An antibody Fv against Gar1 from Fervidicoccus fontis

The surface that this antibody covers on the H/ACA RNA-protein complex protein Gar1 comprises the lysine-rich start of the chain, the strand it leads into, a loop bearing a phenylalanine, and a nearby arginine. All structures and changes in binding described here come from computation, not experiment.

Target sequence: MVKVLLKKLGVIEKVATNNLLLVKITDSKNIPNIGNRVLLPDFRGFGKVMDVIGNVNNPYAVIKPFKKEEDLSKYIGQVLLVDERTFTSRKKK

Starting Fv: VH: EVQLVESGPGLVQPSQSLSITCTVSGFSLTDYNVHWVRQSPGKGLEWLGVILKDGAGAYNAAFISRLSITKDNSKSQVFFKMNSLQPNDTAVYYCDRFFDEEKKVGYWGQGTLVTVSA VL: DVLMTQSPLSLPVSLGDQASISCRSSQTVVDSGGEIYLEWYLQKPGQSPKLLIYKASNRAYGVPDRFSGSGSGTDFTLKISRVEAEDLGVYYCFQGAVGYPTFGGGTKLEIK

A model of the two together, with the target as the first chain:
């Protein structure tokens, strides 16, 4: 049993409008629930999942950071993590 | 048989970097996370970070600015690198897999002492 | 950070005594699925820590039945019904449920 139950959500790929970030989801079979918190690699809370967009093979999480900042581009390339028990498994129809 | 073995430099000069290699056997690094813990007289046991089976690292906030944990799955090796060491970083450093529910045991390395000269 | 506070810091005993060690967490160590990520370790002189108790109350493989763990939520206890010489050392509680894992400061079990 794993004591630290973290999973890589993905890497921040783009800054979107309205203080949002797009994260390319690494494991397309495990989609985070909307409203779930996302973490930095030092376990600090970073923000929340607002939406999941894109196709089933290339999903993106739309993330709203908790802090409003003027320049979100500094986060491009940043890895975000989630608790692995907060994913919803995608099932085929 | 599961084993983790740390290999480090023993002695490090102040402000230099520490590199420790954890060589694992009896399991695959793609199946299990590997954690790093140190033990010092001043602060006891401290969890430092983990390399996740999916390849992401996660870290104690006090160390993230100077600590990087990586691995090579094909070599069964985990790499611990910490920059800017000071004398209070003197400790025994462990890699470990912690609890295995199936076998009901914890898996810790034997530890490697790292001394940072004053 | 989840702070793990152990008491006492030092516990002098005579062989054959019962010993009781407390661990308190600053927040619950029970996850959303109801699993308890509270462990007890013993570190004997010159050795790495060894797992005694997992999930608060289950003995690890090979641990004698004189060791028992109890508690839930934020309050946990390790008991040793009859202390033997091989039980001397430092006991640590550990949580892996919330944030990054944290250890208690340790309780040294030693002869009076």
């Amino acid at each position: 049993m794993v004591k630290v139950l973290l999973k890589k959500l993905g890497v921040i790929e783009k800054v979107a409008t309205n203080n949002l970030l797009l994260v390319k989801i690494t494991d397309s079979k495990n989609i985070p629930n909307i409203g779930n918190r996302v973490l930095l690699p030092d376990f600090r809370g970073f923000g929340k999942v607002m939406d999941v967009i894109g196709n089933v093979n290339n999903p993106y999480a739309v993330i709203k950071p908790f802090k409003k900042e003027e320049d979100l581009s500094k986060y491009i390339g940043q890895v975000l993590l989630v608790d692995e028990r907060t994913f919803t498994s995608r099932k085929k129809k | 048989e599961v084993q983790l073995v740390e290999s480090g430099p023993g002695l490090v000069q102040p402000s230099q970097s520490l590199s420790i290699t954890c060589t694992v056997s009896g399991f695959s690094l793609t199946d299990y996370n590997v954690h790093w813990v140190r033990q010092s007289p001043g602060k006891g046991l401290e969890w430092l970070g983990v390399i996740l089976k999916d390849g992401a690292g996660a870290y104690n906030a006090a160390f993230i600015s100077r600590l990087s944990i990586t691995k090579d799955n094909s070599k069964s090796q985990v790499f611990f690198k910490m920059n800017s060491l000071q004398p209070n970083d003197t400790a025994v450093y462990y890699c470990d897999r912690f609890f295995d529910e199936e076998k009901k045991v914890g898996y810790w390395g034997q530890g490697t002492l790292v001394t940072v000269s004053a | 950070d989840v702070l793990m506070t152990q008491s006492p810091l030092s516990l002098p005993v005579s062989l054959g005594d019962q010993a009781s060690i407390s661990c308190r967490s600053s927040q619950t160590v029970v996850d959303s699925g109801g699993e308890i990520y509270l462990e007890w370790y013993l570190q004997k002189p010159g050795q790495s820590p060894k797992l005694l108790i997992y999930k608060a109350s289950n003995r690890a493989y090979g641990v004698p039945d004189r060791f028992s763990g109890s508690g839930s939520g934020t309050d946990f206890t390790l008991k040793i019904s009859r202390v033997e010489a091989e039980d001397l050392g430092v006991y640590y509680c550990f949580q892996g449920a919330v944030g990054y894992p944290t250890f208690g400061g340790g309780t040294k079990l030693e002869i009076k």

Binder residues are marked HC (heavy chain) or LC (light chain), and unmarked residues are Gar1's. Numbering is sequential along each chain. Each mutant is made from, and compared with, the best design so far, the incumbent.

At the outset, HC Trp47, HC Ala58 and LC Tyr100 gather around Phe43. HC Asp54 hydrogen-bonds to the Lys8 backbone, LC Tyr37 lies against Met1 and Lys3, and LC Asp31 forms a salt bridge with Arg85.

The first mutant combines HC Ala58 to Lys, LC Tyr37 to Phe and LC Gly99 to Asp. Predicted affinity decreases sharply, and no reliable pose emerges. HC Ala58 and LC Gly99 both border Phe43, where charges may be unwelcome, but the edits cannot be judged separately.

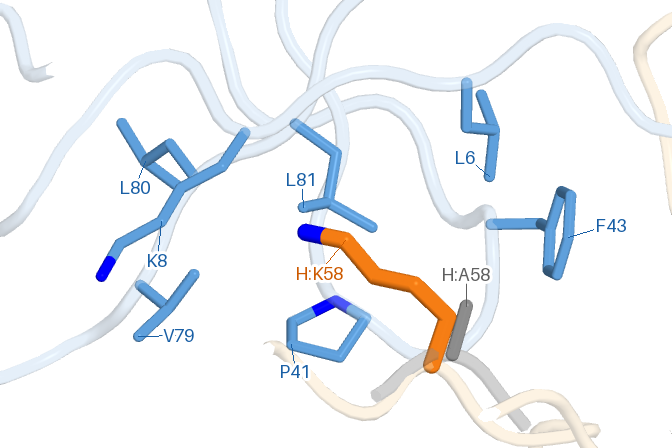
HC Ala58 to Lys, overlaid on the earlier pose near Lys8, Pro41 and Phe43, with the old side chain gray, the new one orange and the target blue. In every panel, a dashed line is a polar contact in that particular model; the text goes by what most predictions agree on, which may be fewer bonds.

LC Ala97 to Trp and LC Tyr100 to Trp, both in CDR-L3, are together predicted to improve binding. Where the alanine only grazed Arg85, LC Trp97 rests against Leu5 and Arg85 and makes a backbone hydrogen bond with the latter. LC Trp100 keeps the Phe43 contact with a larger ring. Either could be responsible, and both are carried forward.

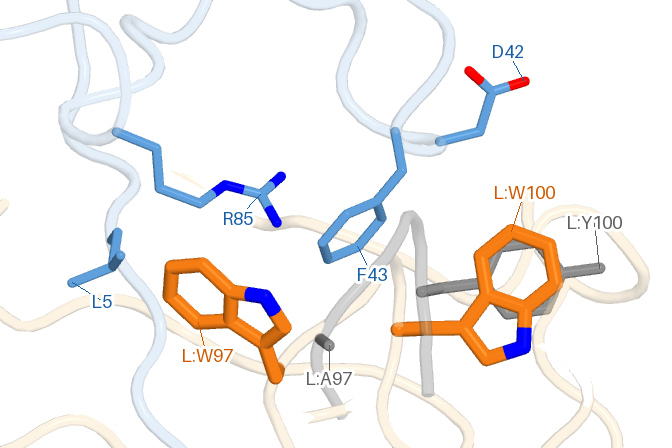
LC Ala97 to Trp and LC Tyr100 to Trp, with Leu5, Phe43 and Arg85.

With HC Asn33 to Ser, HC Gly57 to Ala and LC Tyr37 to Asn, the Fv is expected to be a much weaker binder, and its placement is uncertain. The HC positions have only marginal contacts, while the LC edit removes a ring from Lys3. The cause remains unresolved.

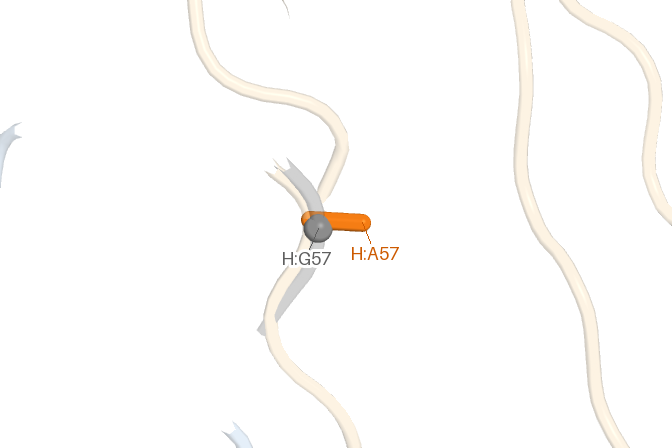
HC Gly57 to Ala on the earlier pose, with no target residue close enough to draw.

HC Asp54 to Asn, in CDR-H2, is predicted to impair binding severely, leaving no dependable pose. The aspartate lies against Lys8 and bonds to its backbone. Asparagine is similar in size but neutral, which suggests that charge matters beside Lys7 and Lys8.

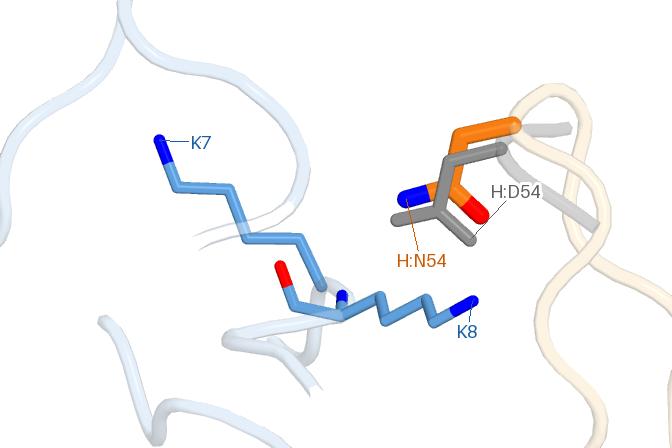
HC Asp54 to Asn on the earlier pose, beside Lys7 and Lys8.

LC Tyr37 to Glu, in CDR-L1, is predicted to boost binding and is retained. The ring's contact with Lys3 disappears, and the glutamate merely brushes Met1. The pose shifts, moving HC His35 from Val2 to Lys3 and Val4. An acid may suit this basic segment, though no direct salt bridge explains the gain.

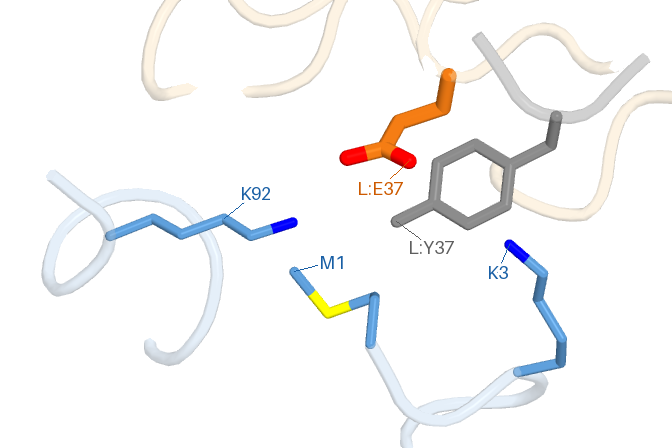
LC Tyr37 to Glu, with Met1, Lys3 and Lys92.

When LC Glu37 is changed to Gln, predicted affinity decreases steeply and the pose becomes uncertain. Since the glutamate hardly touches Gar1, its charge may be acting at a distance in this incumbent.

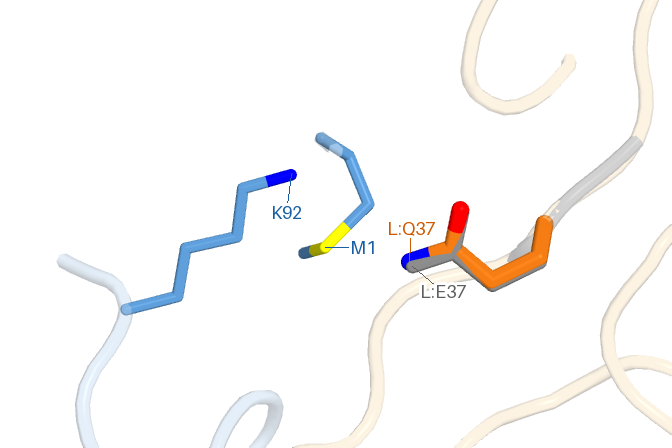
LC Glu37 to Gln on the earlier pose, near Met1 and Lys92.

HC Phe99 to Leu, HC Glu101 to Gln and LC Gly33 to Arg are jointly expected to hurt badly, with no credible pose. HC Glu101 had bonded to the Met1 backbone, while the other two had little or no contact. Losing an acid and adding a base may disfavor this basic surface, but no edit is isolated.

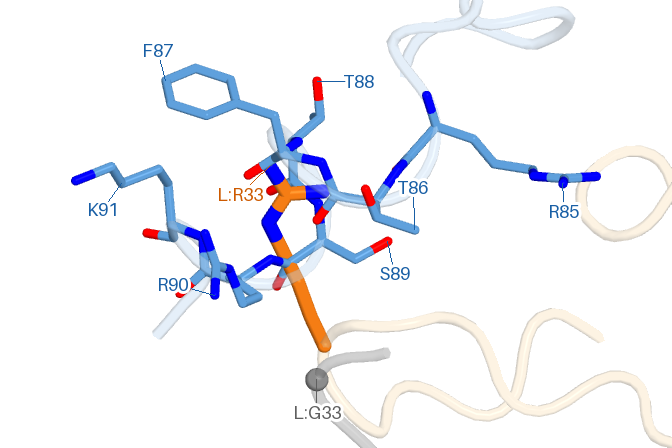
LC Gly33 to Arg on the earlier pose, beside Arg85 through Lys91.

Returning LC Trp100 to Tyr is predicted to diminish binding greatly, and the complex can no longer be placed with confidence. Both rings have contacted Phe43, so the broader indole probably covers it better. This edit shows the tryptophan's own value, at least in this background.

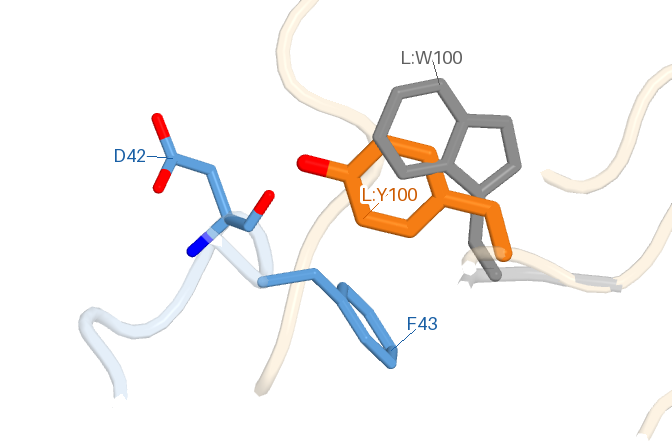
LC Trp100 to Tyr on the earlier pose, with Asp42 and Phe43.

HC Asp54 to Tyr is expected to give a far weaker binder, without a trustworthy pose. A bulky neutral ring seems a poor substitute for the compact carboxylate at the Lys8 backbone.

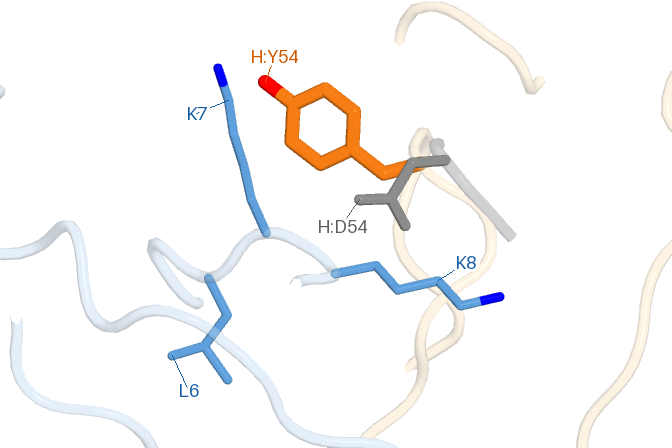
HC Asp54 to Tyr on the earlier pose, with Leu6, Lys7 and Lys8.

For HC Gly57 to Ala, LC Gly33 to Tyr and LC Gly99 to Phe, predicted affinity decreases drastically and no pose is convincing. These glycines touch Gar1 lightly at most. Replacing them could crowd the interface or strain the loops, but the contacts do not say.

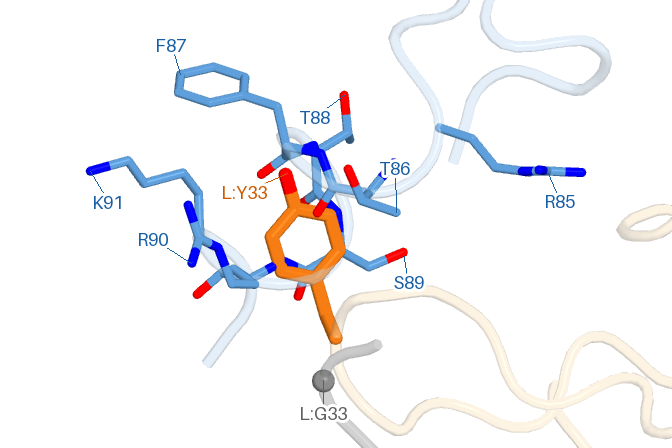
LC Gly33 to Tyr on the earlier pose, beside Arg85 through Lys91.

HC Phe98 to Asp, in CDR-H3, is expected to help, and this mutant becomes the incumbent. The ring had lain against Lys3, whereas the aspartate only skims Met1 and Val2. Met1 now settles against HC His35 and HC Asp96 and forms a backbone hydrogen bond with HC Phe99, although LC Glu39 loses a salt bridge to Lys3. A smaller, acidic residue plausibly makes room for the chain's positive end.

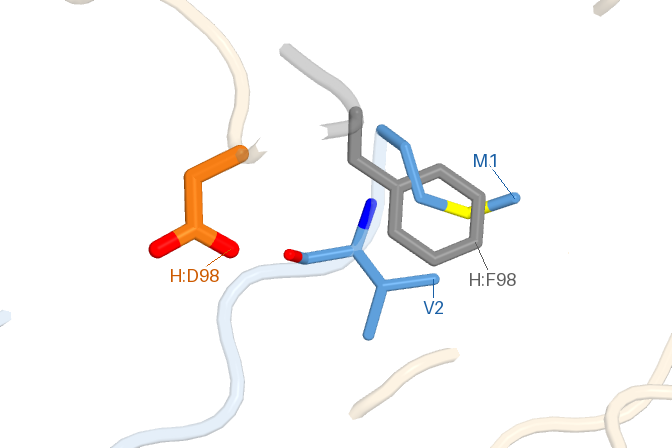
HC Phe98 to Asp, with the old binder overlaid on the new pose near Met1 and Val2.

Combining HC Tyr59 to Phe, HC Asp98 to Pro and HC Phe99 to Lys is predicted to impair binding heavily, leaving the pose in doubt. HC Tyr59 bonds to Pro41 through its backbone, which phenylalanine could also do. Suspicion therefore falls on the proline and lysine beside Met1, without proof.

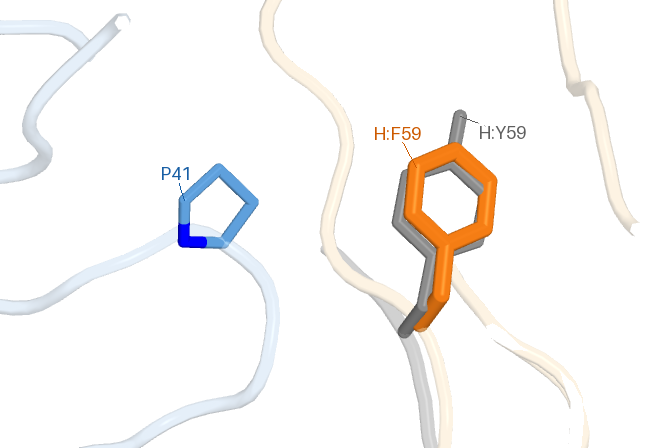
HC Tyr59 to Phe on the earlier pose, beside Pro41.

LC Glu37 to Gln, now made in the presence of HC Asp98, leaves predicted affinity essentially unchanged and is not kept. The glutamate has no steady contact, and the glutamine just reaches Val2. Perhaps the new aspartate makes this charge dispensable. An edit's effect evidently depends on its background.

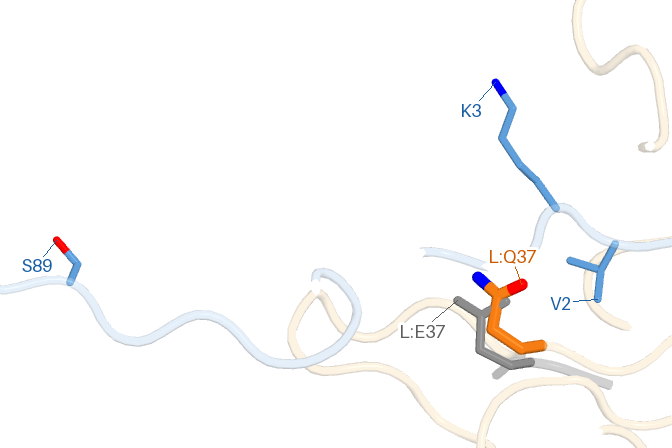
LC Glu37 to Gln, with Val2, Lys3 and Ser89.

LC Gly33 to Asn, LC Glu37 to Gln and LC Trp97 to Ala together yield what is expected to be a stronger binder, and all are adopted. The tryptophan's hold on Arg85 is lost, but CDR-L1 engages: LC Asn33 lightly touches Leu5 and Arg85, LC Asp31 meets Leu5, LC Ser32 hydrogen-bonds to Asp83, and LC Gln37 rests on Val2. The glutamine alone made little difference, so the gain probably requires one or both of the other edits.

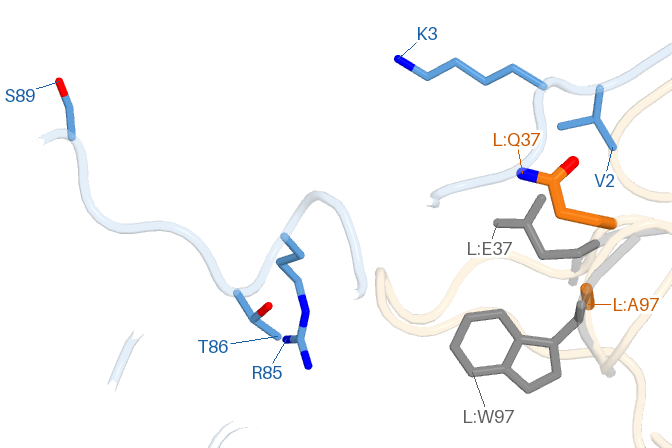
LC Trp97 to Ala and LC Glu37 to Gln, with Val2, Lys3 and Arg85.

LC Phe94 to Val with LC Gly96 to His is predicted to diminish binding. The histidine gains a hydrogen bond to the Lys3 backbone, but the valine contacts Val2 where the phenylalanine met Met1. HC Phe99 also loses its packing against Met1, and the new bond apparently fails to compensate.

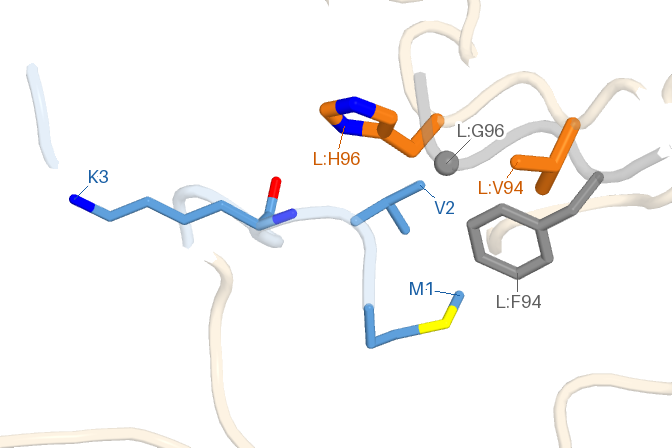
LC Gly96 to His and LC Phe94 to Val, with Met1, Val2 and Lys3.

HC Asp54 to Leu is expected to hurt considerably. Leucine touches Lys7, Lys8 and Asp27 but cannot make the side-chain hydrogen bond to the Lys8 backbone. Broader contact seems not to replace that polar interaction.

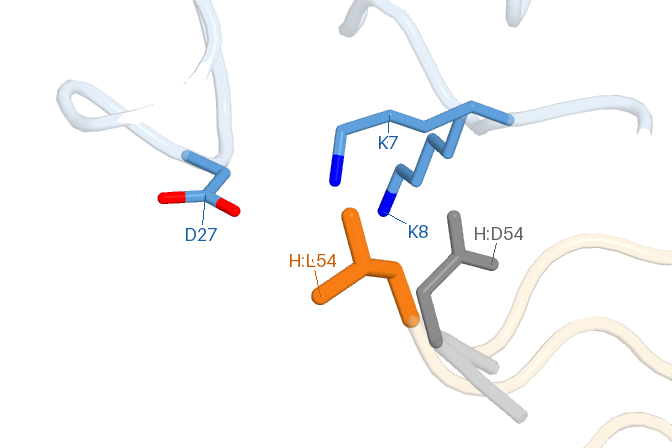
HC Asp54 to Leu, with Lys7, Lys8 and Asp27.

With HC Asp54 to Glu and HC Gly57 to Asn, predicted affinity decreases markedly. Glutamate preserves the charge and the Lys8 hydrogen bond, and the asparagine grazes Pro41 and Leu81 as glycine did. Farther away, HC Phe99 stops packing against Met1. The longer acid or the lost glycine could be at fault.

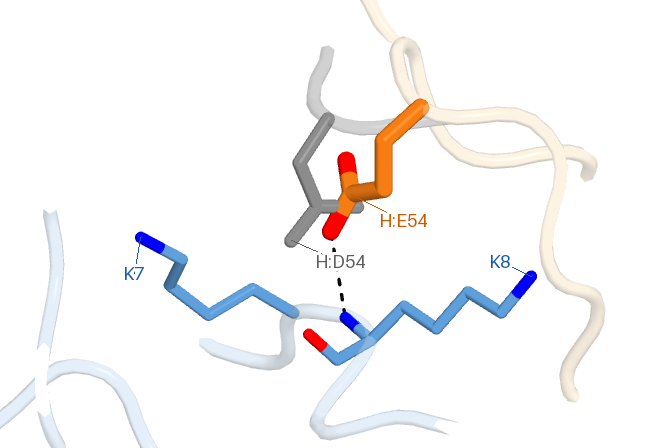
HC Asp54 to Glu, with Lys7 and Lys8.

HC Asp54 to Trp is predicted to impair binding, though less than the other replacements there. The indole gives up Lys8, lies against Lys7 and hydrogen-bonds to Glu84, which may partly offset the loss.

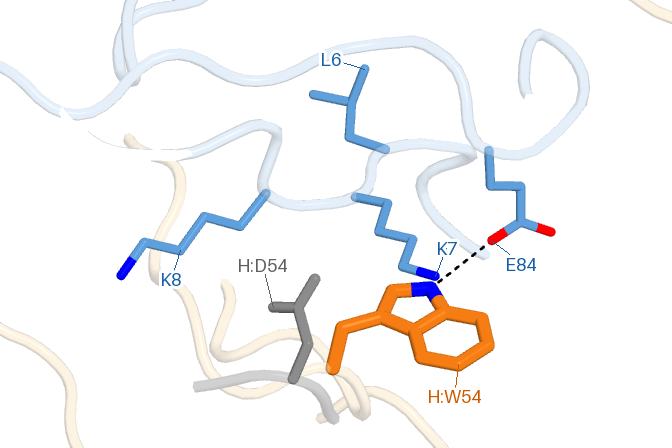
HC Asp54 to Trp, with Lys7, Lys8 and Glu84.

The best design differs from the start by HC Phe98 to Asp, LC Gly33 to Asn, LC Tyr37 to Gln and LC Tyr100 to Trp. It is expected to be a much stronger binder than the starting Fv, and its modelled interface is confident.

Final Fv: VH: EVQLVESGPGLVQPSQSLSITCTVSGFSLTDYNVHWVRQSPGKGLEWLGVILKDGAGAYNAAFISRLSITKDNSKSQVFFKMNSLQPNDTAVYYCDRDFDEEKKVGYWGQGTLVTVSA VL: DVLMTQSPLSLPVSLGDQASISCRSSQTVVDSNGEIQLEWYLQKPGQSPKLLIYKASNRAYGVPDRFSGSGSGTDFTLKISRVEAEDLGVYYCFQGAVGWPTFGGGTKLEIK

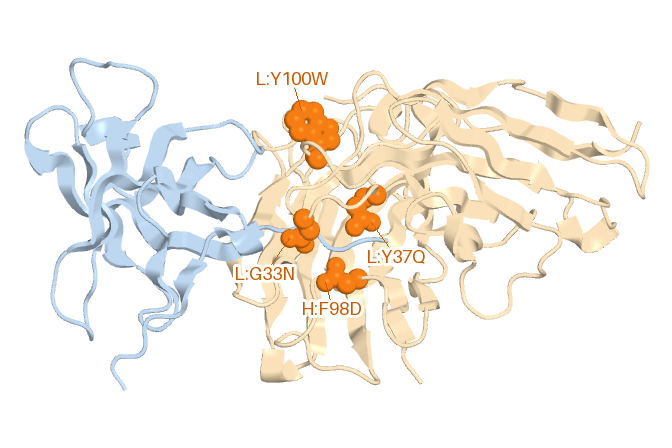
The final complex, with Gar1 pale blue, the Fv pale orange and side chains that differ from the start as orange spheres.

The predictions favor a binder that encloses Met1 with aromatic and acidic residues, here including HC Trp47, HC Phe99, LC Phe94, HC Asp96 and LC Glu39, with aspartate preferred to phenylalanine at HC 98. They favor aspartate at HC 54 for Lys8, and tryptophan at LC 100 for Phe43. Polar CDR-L1 side chains suit the region of Val2, Asp83 and Arg85, where LC 97 can stay small. The predictions argue against replacing HC Asp54 or shrinking LC Trp100. Less firmly, because those edits came in groups, they discourage added positive charge, a smaller LC 94, and replacement of the glycines at HC 57 and LC 99.